The binder covers a mostly helical surface of its target, a helix-turn-helix transcriptional regulator from Psychrosphaera. One part lies near the N-terminus and mixes hydrophobic and charged side chains, while the other, on a later helix, places acidic residues beside isoleucines.

Target sequence: MMLLINPDHLSKREKEVYSHIIQGRSQKEIADKLYICIRTVKFHCGNIYQKLKVKNKIDLIKQINLMEQSDIKQIRIAESGPKFR

Starting nanobody sequence: QVQLVETGGGLVQTGGSLRLSCKASGRTSYLFDTGWFRQAPGKERDFVAKIYRASGRTTYADSVKGRFTISRDNASNMVYLLMNNLKPEDTAVYYCAARSIFTTSSSGEEAYSYWGQGTQVTVSS

Predicted complex (target, then binder):
Amino acid sequence: MMLLINPDHLSKREKEVYSHIIQGRSQKEIADKLYICIRTVKFHCGNIYQKLKVKNKIDLIKQINLMEQSDIKQIRIAESGPKFR
Amino acid sequence: QVQLVETGGGLVQTGGSLRLSCKASGRTSYLFDTGWFRQAPGKERDFVAKIYRASGRTTYADSVKGRFTISRDNASNMVYLLMNNLKPEDTAVYYCAARSIFTTSSSGEEAYSYWGQGTQVTVSS
């Protein structure tokens, strides 16, 4: 699997915000779900994008979709590929 | 830290249906994708189905495609496997498993960090 982004260095709160971003939720929806203000969500988003070296939400979602599609292909290869064992 | 508990296994006749449930617990459970695997006696553990946290995409093993449906309910933190048109070859212990949405490793079972205890599904002829 090609490594496109590495979220390991996100803080606990950043990981929570990240999980909502990748599910396509708006900043207002994230603020509501985490019981924080939208300014705080914007701050976390900026840190997430910086740490993951992506430009914005659109870029992040694109990278996540590529990772998921690559994972699906690897699953398919494992099922239909040569059986050497 | 995630704990997974499967329920819904049992004995069913060929052509029947069962719905398996996987309840995830722990404050970080939303940080994981969920997959289903199964292991028949004397066999290796095989992939069955996976649902992705981000997109909600699903993928299935060829042997179950069209018969099984994986779904989730985020409010209850549940993942389901609806199994229709069951066959004797579907007899196995079924496991739900959790893979970090942050993983950068392979797609195989080794990428799944948390596993349930398993639930037996037996399909009689």

Numbering is sequential along each chain and follows no antibody scheme. All structures and outcomes here are computed predictions, and real binding may differ.

At the start, the binder's CDR1 lies along target Lys15, Glu16 and Ser19, and CDR3 reaches across Pro7, Leu10 and Tyr18. CDR2 faces target Ile22, Asn65, Glu68, Asp71 and Ile72. CDR3 also meets Asp71, and the framework touches Ile75 and Arg76.

## Mutant 1: A54P

With A54P, predicted affinity for the target decreases relative to the starting design. Binder Ala54, in CDR2, rests against target Ile22. Proline keeps that contact and adds Ile64, so the contacts do not explain the decline. Its ring restricts the backbone and removes an amide hydrogen, which may suit this loop poorly.

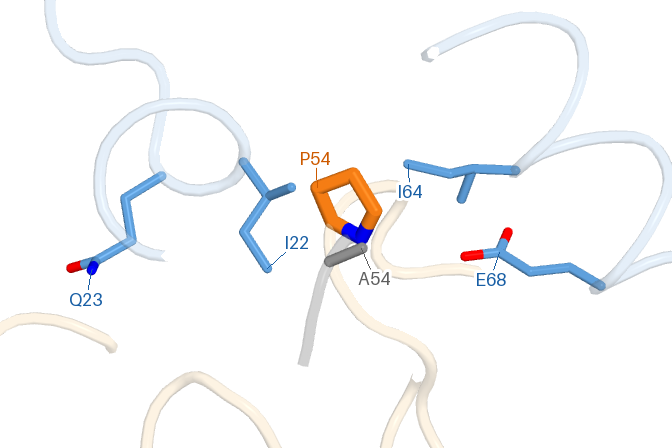
A54P near target Ile22, Gln23, Ile64 and Glu68, with the old side chain gray, the new one orange and target residues blue. Only one of the repeated predictions is pictured each time, with dashes for its possible hydrogen bonds; the description keeps to bonds found in a majority of the models.

## Mutant 2: R53V

Bottom line on R53V: improved predicted binding over the starting design. Binder Arg53, in CDR2, only grazes target Gln23, and valine makes no consistent contact. The changes come elsewhere: binder Tyr30 trades its packing against target Glu16 for Gln23, binder Leu31 gains target Tyr18, and binder Phe102 gains target Leu52. Removing a long, charged side chain with no partner may let the loops settle better. This becomes the best design so far.

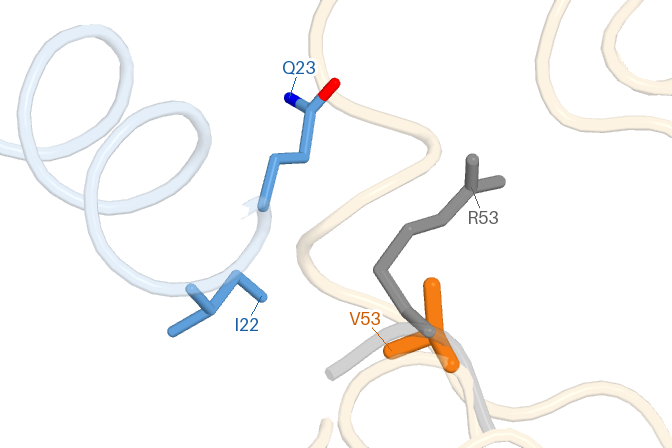
R53V beside target Ile22 and Gln23.

## Mutant 3: F102N

For the F102N variant, modelled binding deteriorates against the best design so far. Binder Phe102, in CDR3, covers a hydrophobic patch formed by target Pro7, Leu10, Tyr18 and Leu52. Asparagine touches only target Lys15, while binder Leu31 picks up target Ser19. A small polar amide probably cannot replace the broad nonpolar face of the ring.

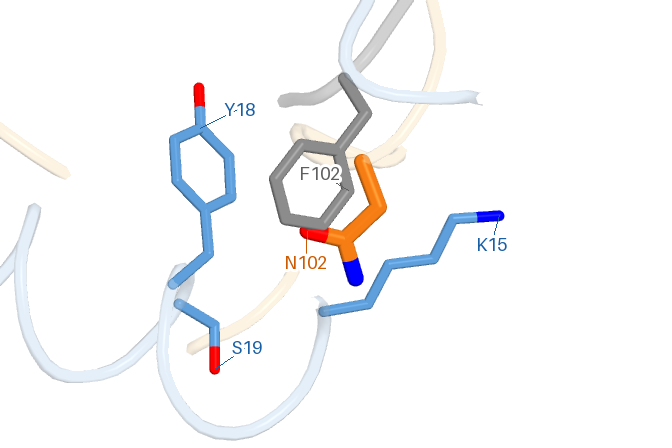
F102N with target Lys15, Tyr18 and Ser19, the old binder laid onto the new pose.

## Mutant 4: Y52S

Predicted binding verdict, Y52S in the binder: much worsened from the best design so far. Binder Tyr52, in CDR2, lies against target Glu68, Asp71 and Ile72 and hydrogen-bonds to Asp71. With serine, the complex cannot be modelled reliably. Serine keeps a hydroxyl, but presumably lacks the reach and bulk to use it in the same way.

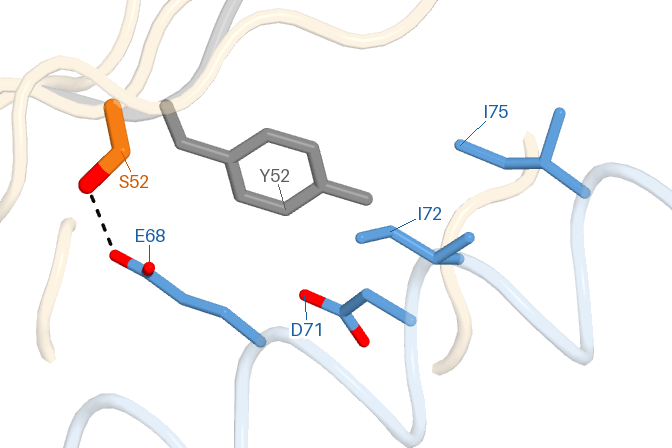
Y52S facing target Glu68, Asp71, Ile72 and Ile75.

## Mutant 5: Y52N

Following Y52N, computed affinity falls sharply from that of the best design so far. The binder's placement again becomes uncertain, leaving no new contacts to interpret. Asparagine can donate hydrogen bonds, but it is probably too short to combine a bond to target Asp71 with packing against Ile72, as tyrosine does.

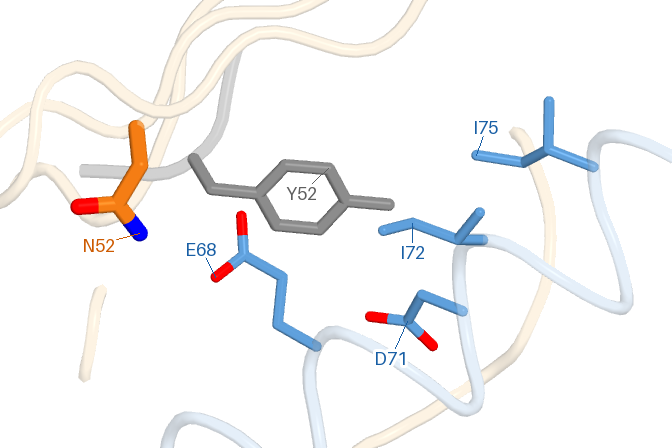
Y52N with target Glu68, Asp71, Ile72 and Ile75.

## Mutant 6: R57Y

Bottom line on R57Y: poorer predicted binding than the best design so far. Binder Arg57, in CDR2, forms a salt bridge with target Glu68, hydrogen-bonds to Asn65 and leans on Ile72. Tyrosine keeps only the Ile72 contact, and the pose shifts. Binder Phe32 gains target Met67 and Glu68, but binder Tyr30 and Leu31 lose packing, and binder Asp33 approaches the like charge of target Asp71. The positive charge may help hold the binder in register.

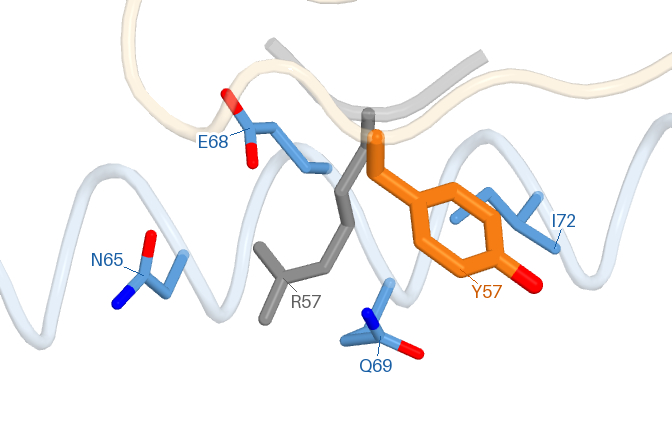
R57Y among target Asn65, Glu68, Gln69 and Ile72.

## Mutant 7: S55D

For the S55D variant, binding is expected to deteriorate greatly compared with the best design so far. Binder Ser55, in CDR2, hydrogen-bonds to target Glu68, and with aspartate no dependable binding mode emerges. The likely cause is that a hydrogen-bond donor gives way to a negative charge next to another carboxylate.

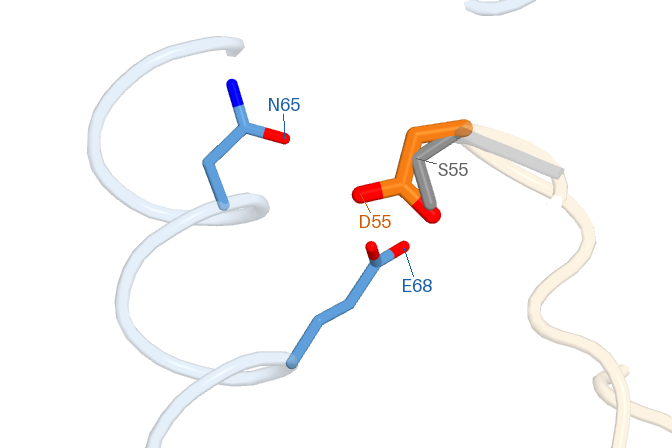
S55D near target Asn65 and Glu68, the variant laid onto the earlier design's pose.

## Mutant 8: Y52A

Predicted binding verdict, Y52A in the binder: far below the best design so far. Alanine removes both the ring that lies on target Glu68 and Ile72 and the hydroxyl that bonds to Asp71. The resulting complex is too uncertain to read. A small nonpolar residue apparently serves no better here than a small polar one.

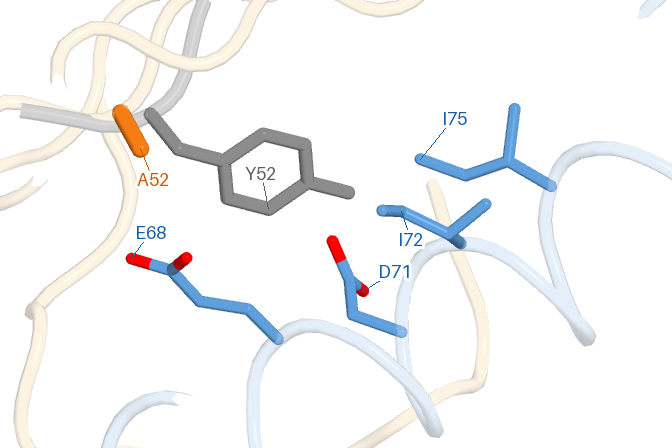
Y52A opposite target Glu68, Asp71, Ile72 and Ile75.

## Mutant 9: I101V

Modelled affinity following I101V increases over the best design so far. Binder Ile101, in CDR3, sits against target Tyr18, and valine does the same, so the contacts leave the gain unexplained. Valine keeps the branched hydrophobic shape with one carbon fewer, which may fit more comfortably. R53V/I101V is now the best design so far.

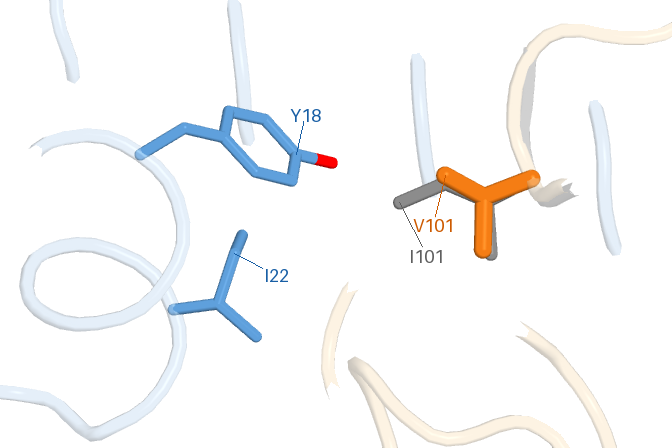
I101V beside target Tyr18 and Ile22.

## Mutant 10: L31A

Bottom line on L31A: better predicted binding than the best design so far. Binder Leu31, in CDR1, contacts target Lys15 and Tyr18. Alanine instead nestles against target Ser19 and hydrogen-bonds to it through the backbone. Binder Tyr30 moves its packing from target Ser19 and Gln23 to Lys15 and Glu16, binder Val53 reaches target Gln23, and binder Phe102 loses target Leu10. The smaller side chain probably lets the loop's backbone approach the helix. L31A/R53V/I101V becomes the best design so far.

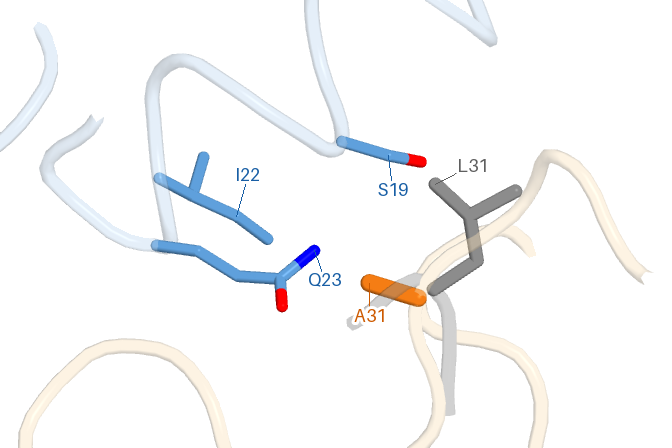
L31A with target Ser19, Ile22 and Gln23, the old binder laid onto the new pose.

## Mutant 11: F102N

For the F102N variant in this newer background, predicted binding deteriorates steeply against the best design so far. Binder Phe102 now covers target Pro7, Asp8, Lys15 and Tyr18. Asparagine instead touches and hydrogen-bonds to target Asn6 and forms a backbone-to-backbone bond with Ile5. Binder Ala31 and Arg57 lose their packing against target Ser19 and Ile72, respectively, and binder Ser107 loses its bond to target Asp71. The new polar contacts seem a poor exchange for the ring.

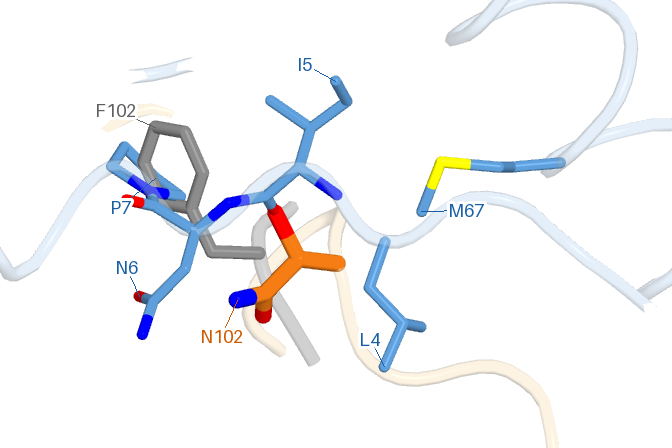
F102N near target Leu4, Ile5, Asn6, Pro7 and Met67, the old binder laid onto the new pose.

## Mutant 12: S55E

Predicted binding verdict, S55E in the binder: worsened relative to the best design so far. Glutamate gives up the serine's hydrogen bond to target Glu68 and lies against Ile61. The contact with target Ile22 passes from binder Ala54 to Val53. Glutamate's length may let it steer its charge away from Glu68, which could explain a milder penalty than aspartate incurred in the earlier background.

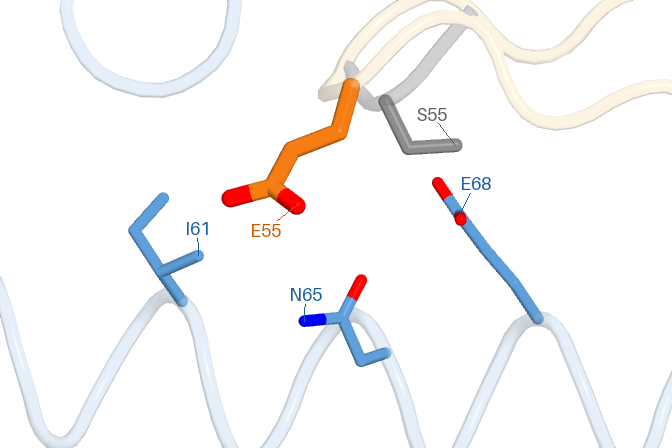
S55E with target Ile61, Asn65 and Glu68.

## Mutant 13: A31V

With the best design so far as reference, computed affinity following A31V drops heavily. Valine loses alanine's packing and backbone bond to target Ser19 and finds no lasting partner. Binder Tyr30 takes up target Ser19 and binder Phe32 meets target Met67 and Glu68, while binder Ala54 leaves target Ile22 and binder Ser107 loses its bond to target Asp71. Since the larger leucine was tolerated, size alone is an unlikely explanation. Branching right beside the backbone may obstruct the close approach.

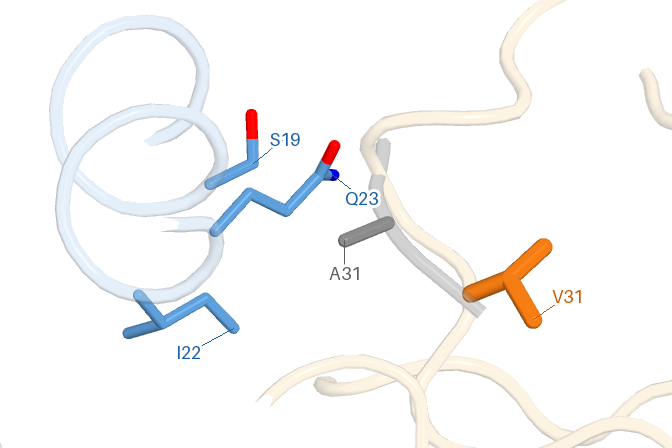
A31V near target Ser19, Ile22 and Gln23.

## Mutant 14: Y52H

Bottom line on Y52H: far poorer predicted binding than the best design so far. Histidine offers an aromatic ring and a hydrogen-bond donor, yet it yields no trustworthy arrangement of the complex. Its ring is smaller and more polar, and probably cannot both cover target Ile72 and reach Asp71 as binder Tyr52 does.

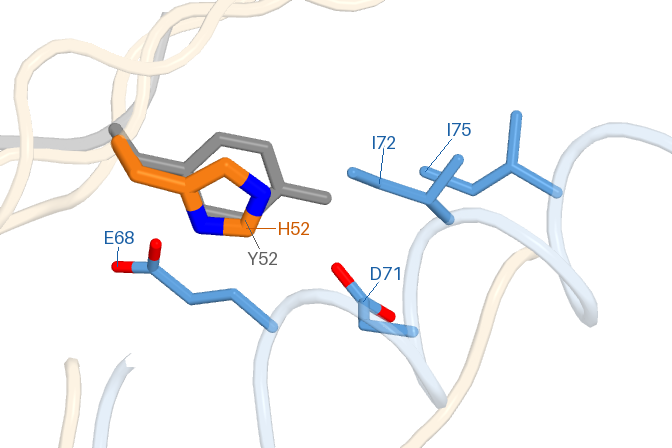
Y52H facing target Glu68, Asp71, Ile72 and Ile75.

## Mutant 15: V101M

For the V101M variant, modelled binding is much weaker than for the best design so far. Binder Val101 now touches target Tyr18 and Ile22, and methionine touches the same residues, so the contacts offer no explanation. Together with valine's advantage over isoleucine, the result suggests a tight space that disfavors longer side chains.

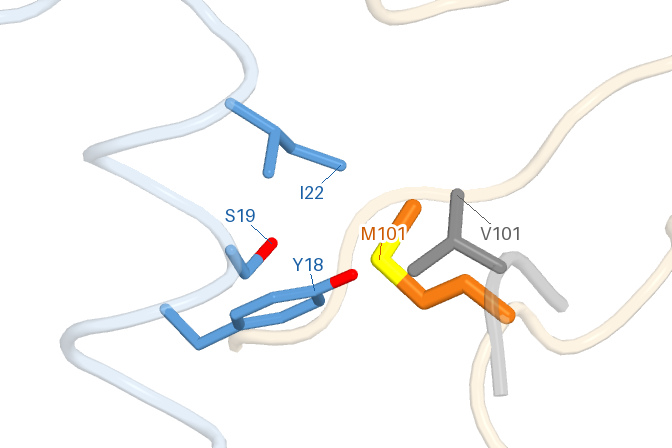
V101M against target Tyr18, Ser19 and Ile22.

## Mutant 16: S29R

Predicted binding verdict, S29R in the binder: about level with the best design so far. Binder Ser29, in CDR1, rests on target Glu16. Arginine keeps this contact and adds a salt bridge to Glu16, but also comes near the positive charge of target Lys12. Attraction and repulsion may roughly cancel, and the substitution is not kept.

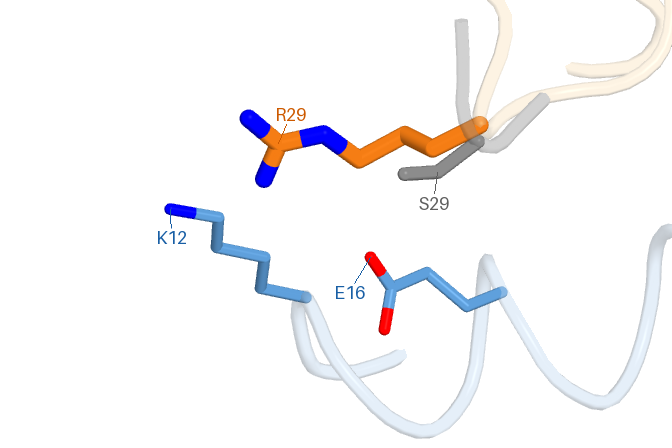
S29R with target Lys12 and Glu16.

## Mutant 17: S29N

Expected affinity following S29N is roughly maintained relative to the best design so far. Asparagine lies against target Glu16 just as serine does and adds no new interaction. This position seems to accept polar side chains of quite different sizes. Serine stays.

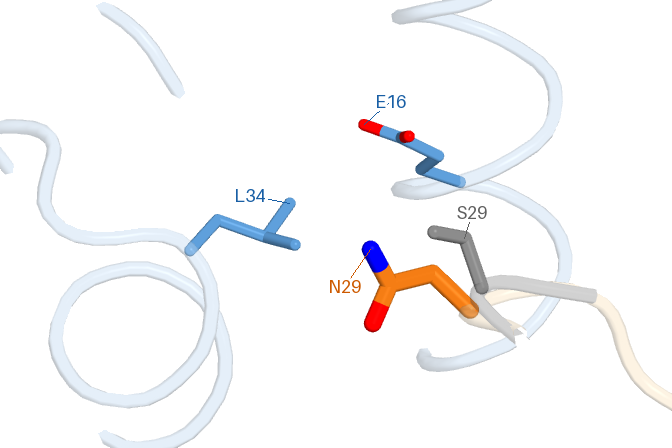
S29N with target Glu16 and Leu34.

## Mutant 18: S55T

Bottom line on S55T: predicted binding essentially matches the best design so far. Threonine preserves the hydrogen bond to target Glu68 and also presses against that residue, without evident benefit. Unlike the acidic substitutions, it keeps a neutral hydroxyl, which is probably what this position needs. Serine is retained.

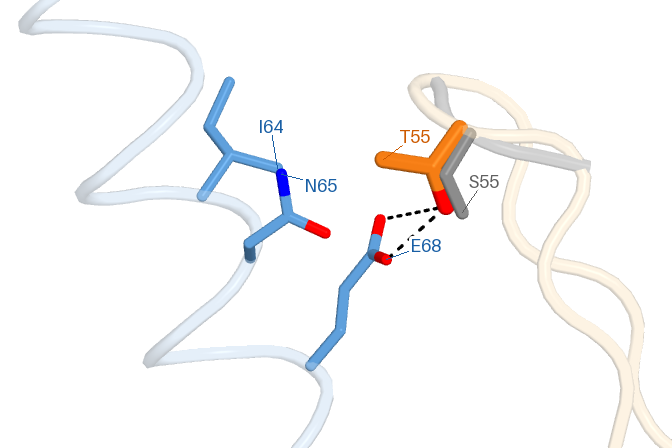
S55T near target Ile64, Asn65 and Glu68.

## What this target wants from a binder

The best design overall is L31A/R53V/I101V, which has a confidently modelled interface and is predicted to bind far better than the start.

Final nanobody sequence: QVQLVETGGGLVQTGGSLRLSCKASGRTSYAFDTGWFRQAPGKERDFVAKIYVASGRTTYADSVKGRFTISRDNASNMVYLLMNNLKPEDTAVYYCAARSVFTTSSSGEEAYSYWGQGTQVTVSS

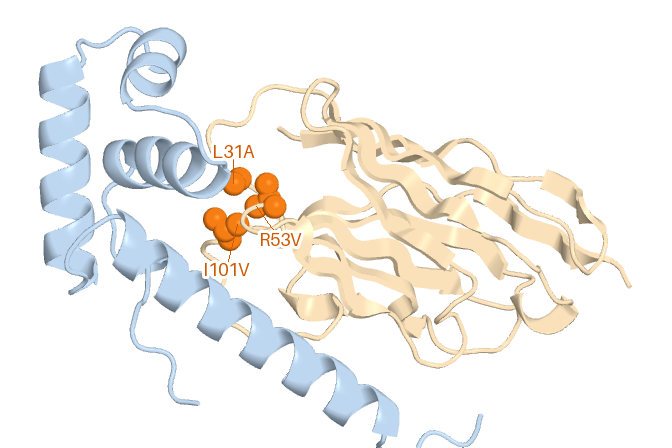
The whole final complex, with the target pale blue, the binder pale orange and the side chains that differ from the start as orange spheres.

Against target Glu68, Asp71 and Ile72, the predictions favor hydrogen-bond donors and positive charge backed by packing. On the binder, that means tyrosine at 52, where every replacement tried is very costly, serine or threonine at 55, and arginine at 57. Binder Lys50 and Arg99 also form salt bridges with target Asp71, although neither was varied.

Around target Tyr18, Ser19 and Ile22, the predictions favor compact nonpolar side chains: alanine at binder positions 31 and 54, and valine at 53 and 101. Each retained substitution makes a side chain smaller. The patch at target Pro7 and Tyr18, however, prefers the large ring of binder Phe102 to asparagine. Binder position 29 tolerates each polar residue tried.

The predictions argue against replacing binder Tyr52, placing an acid at 55, trading the charge at 57 for tyrosine, or introducing valine at 31, proline at 54, methionine at 101 or asparagine at 102.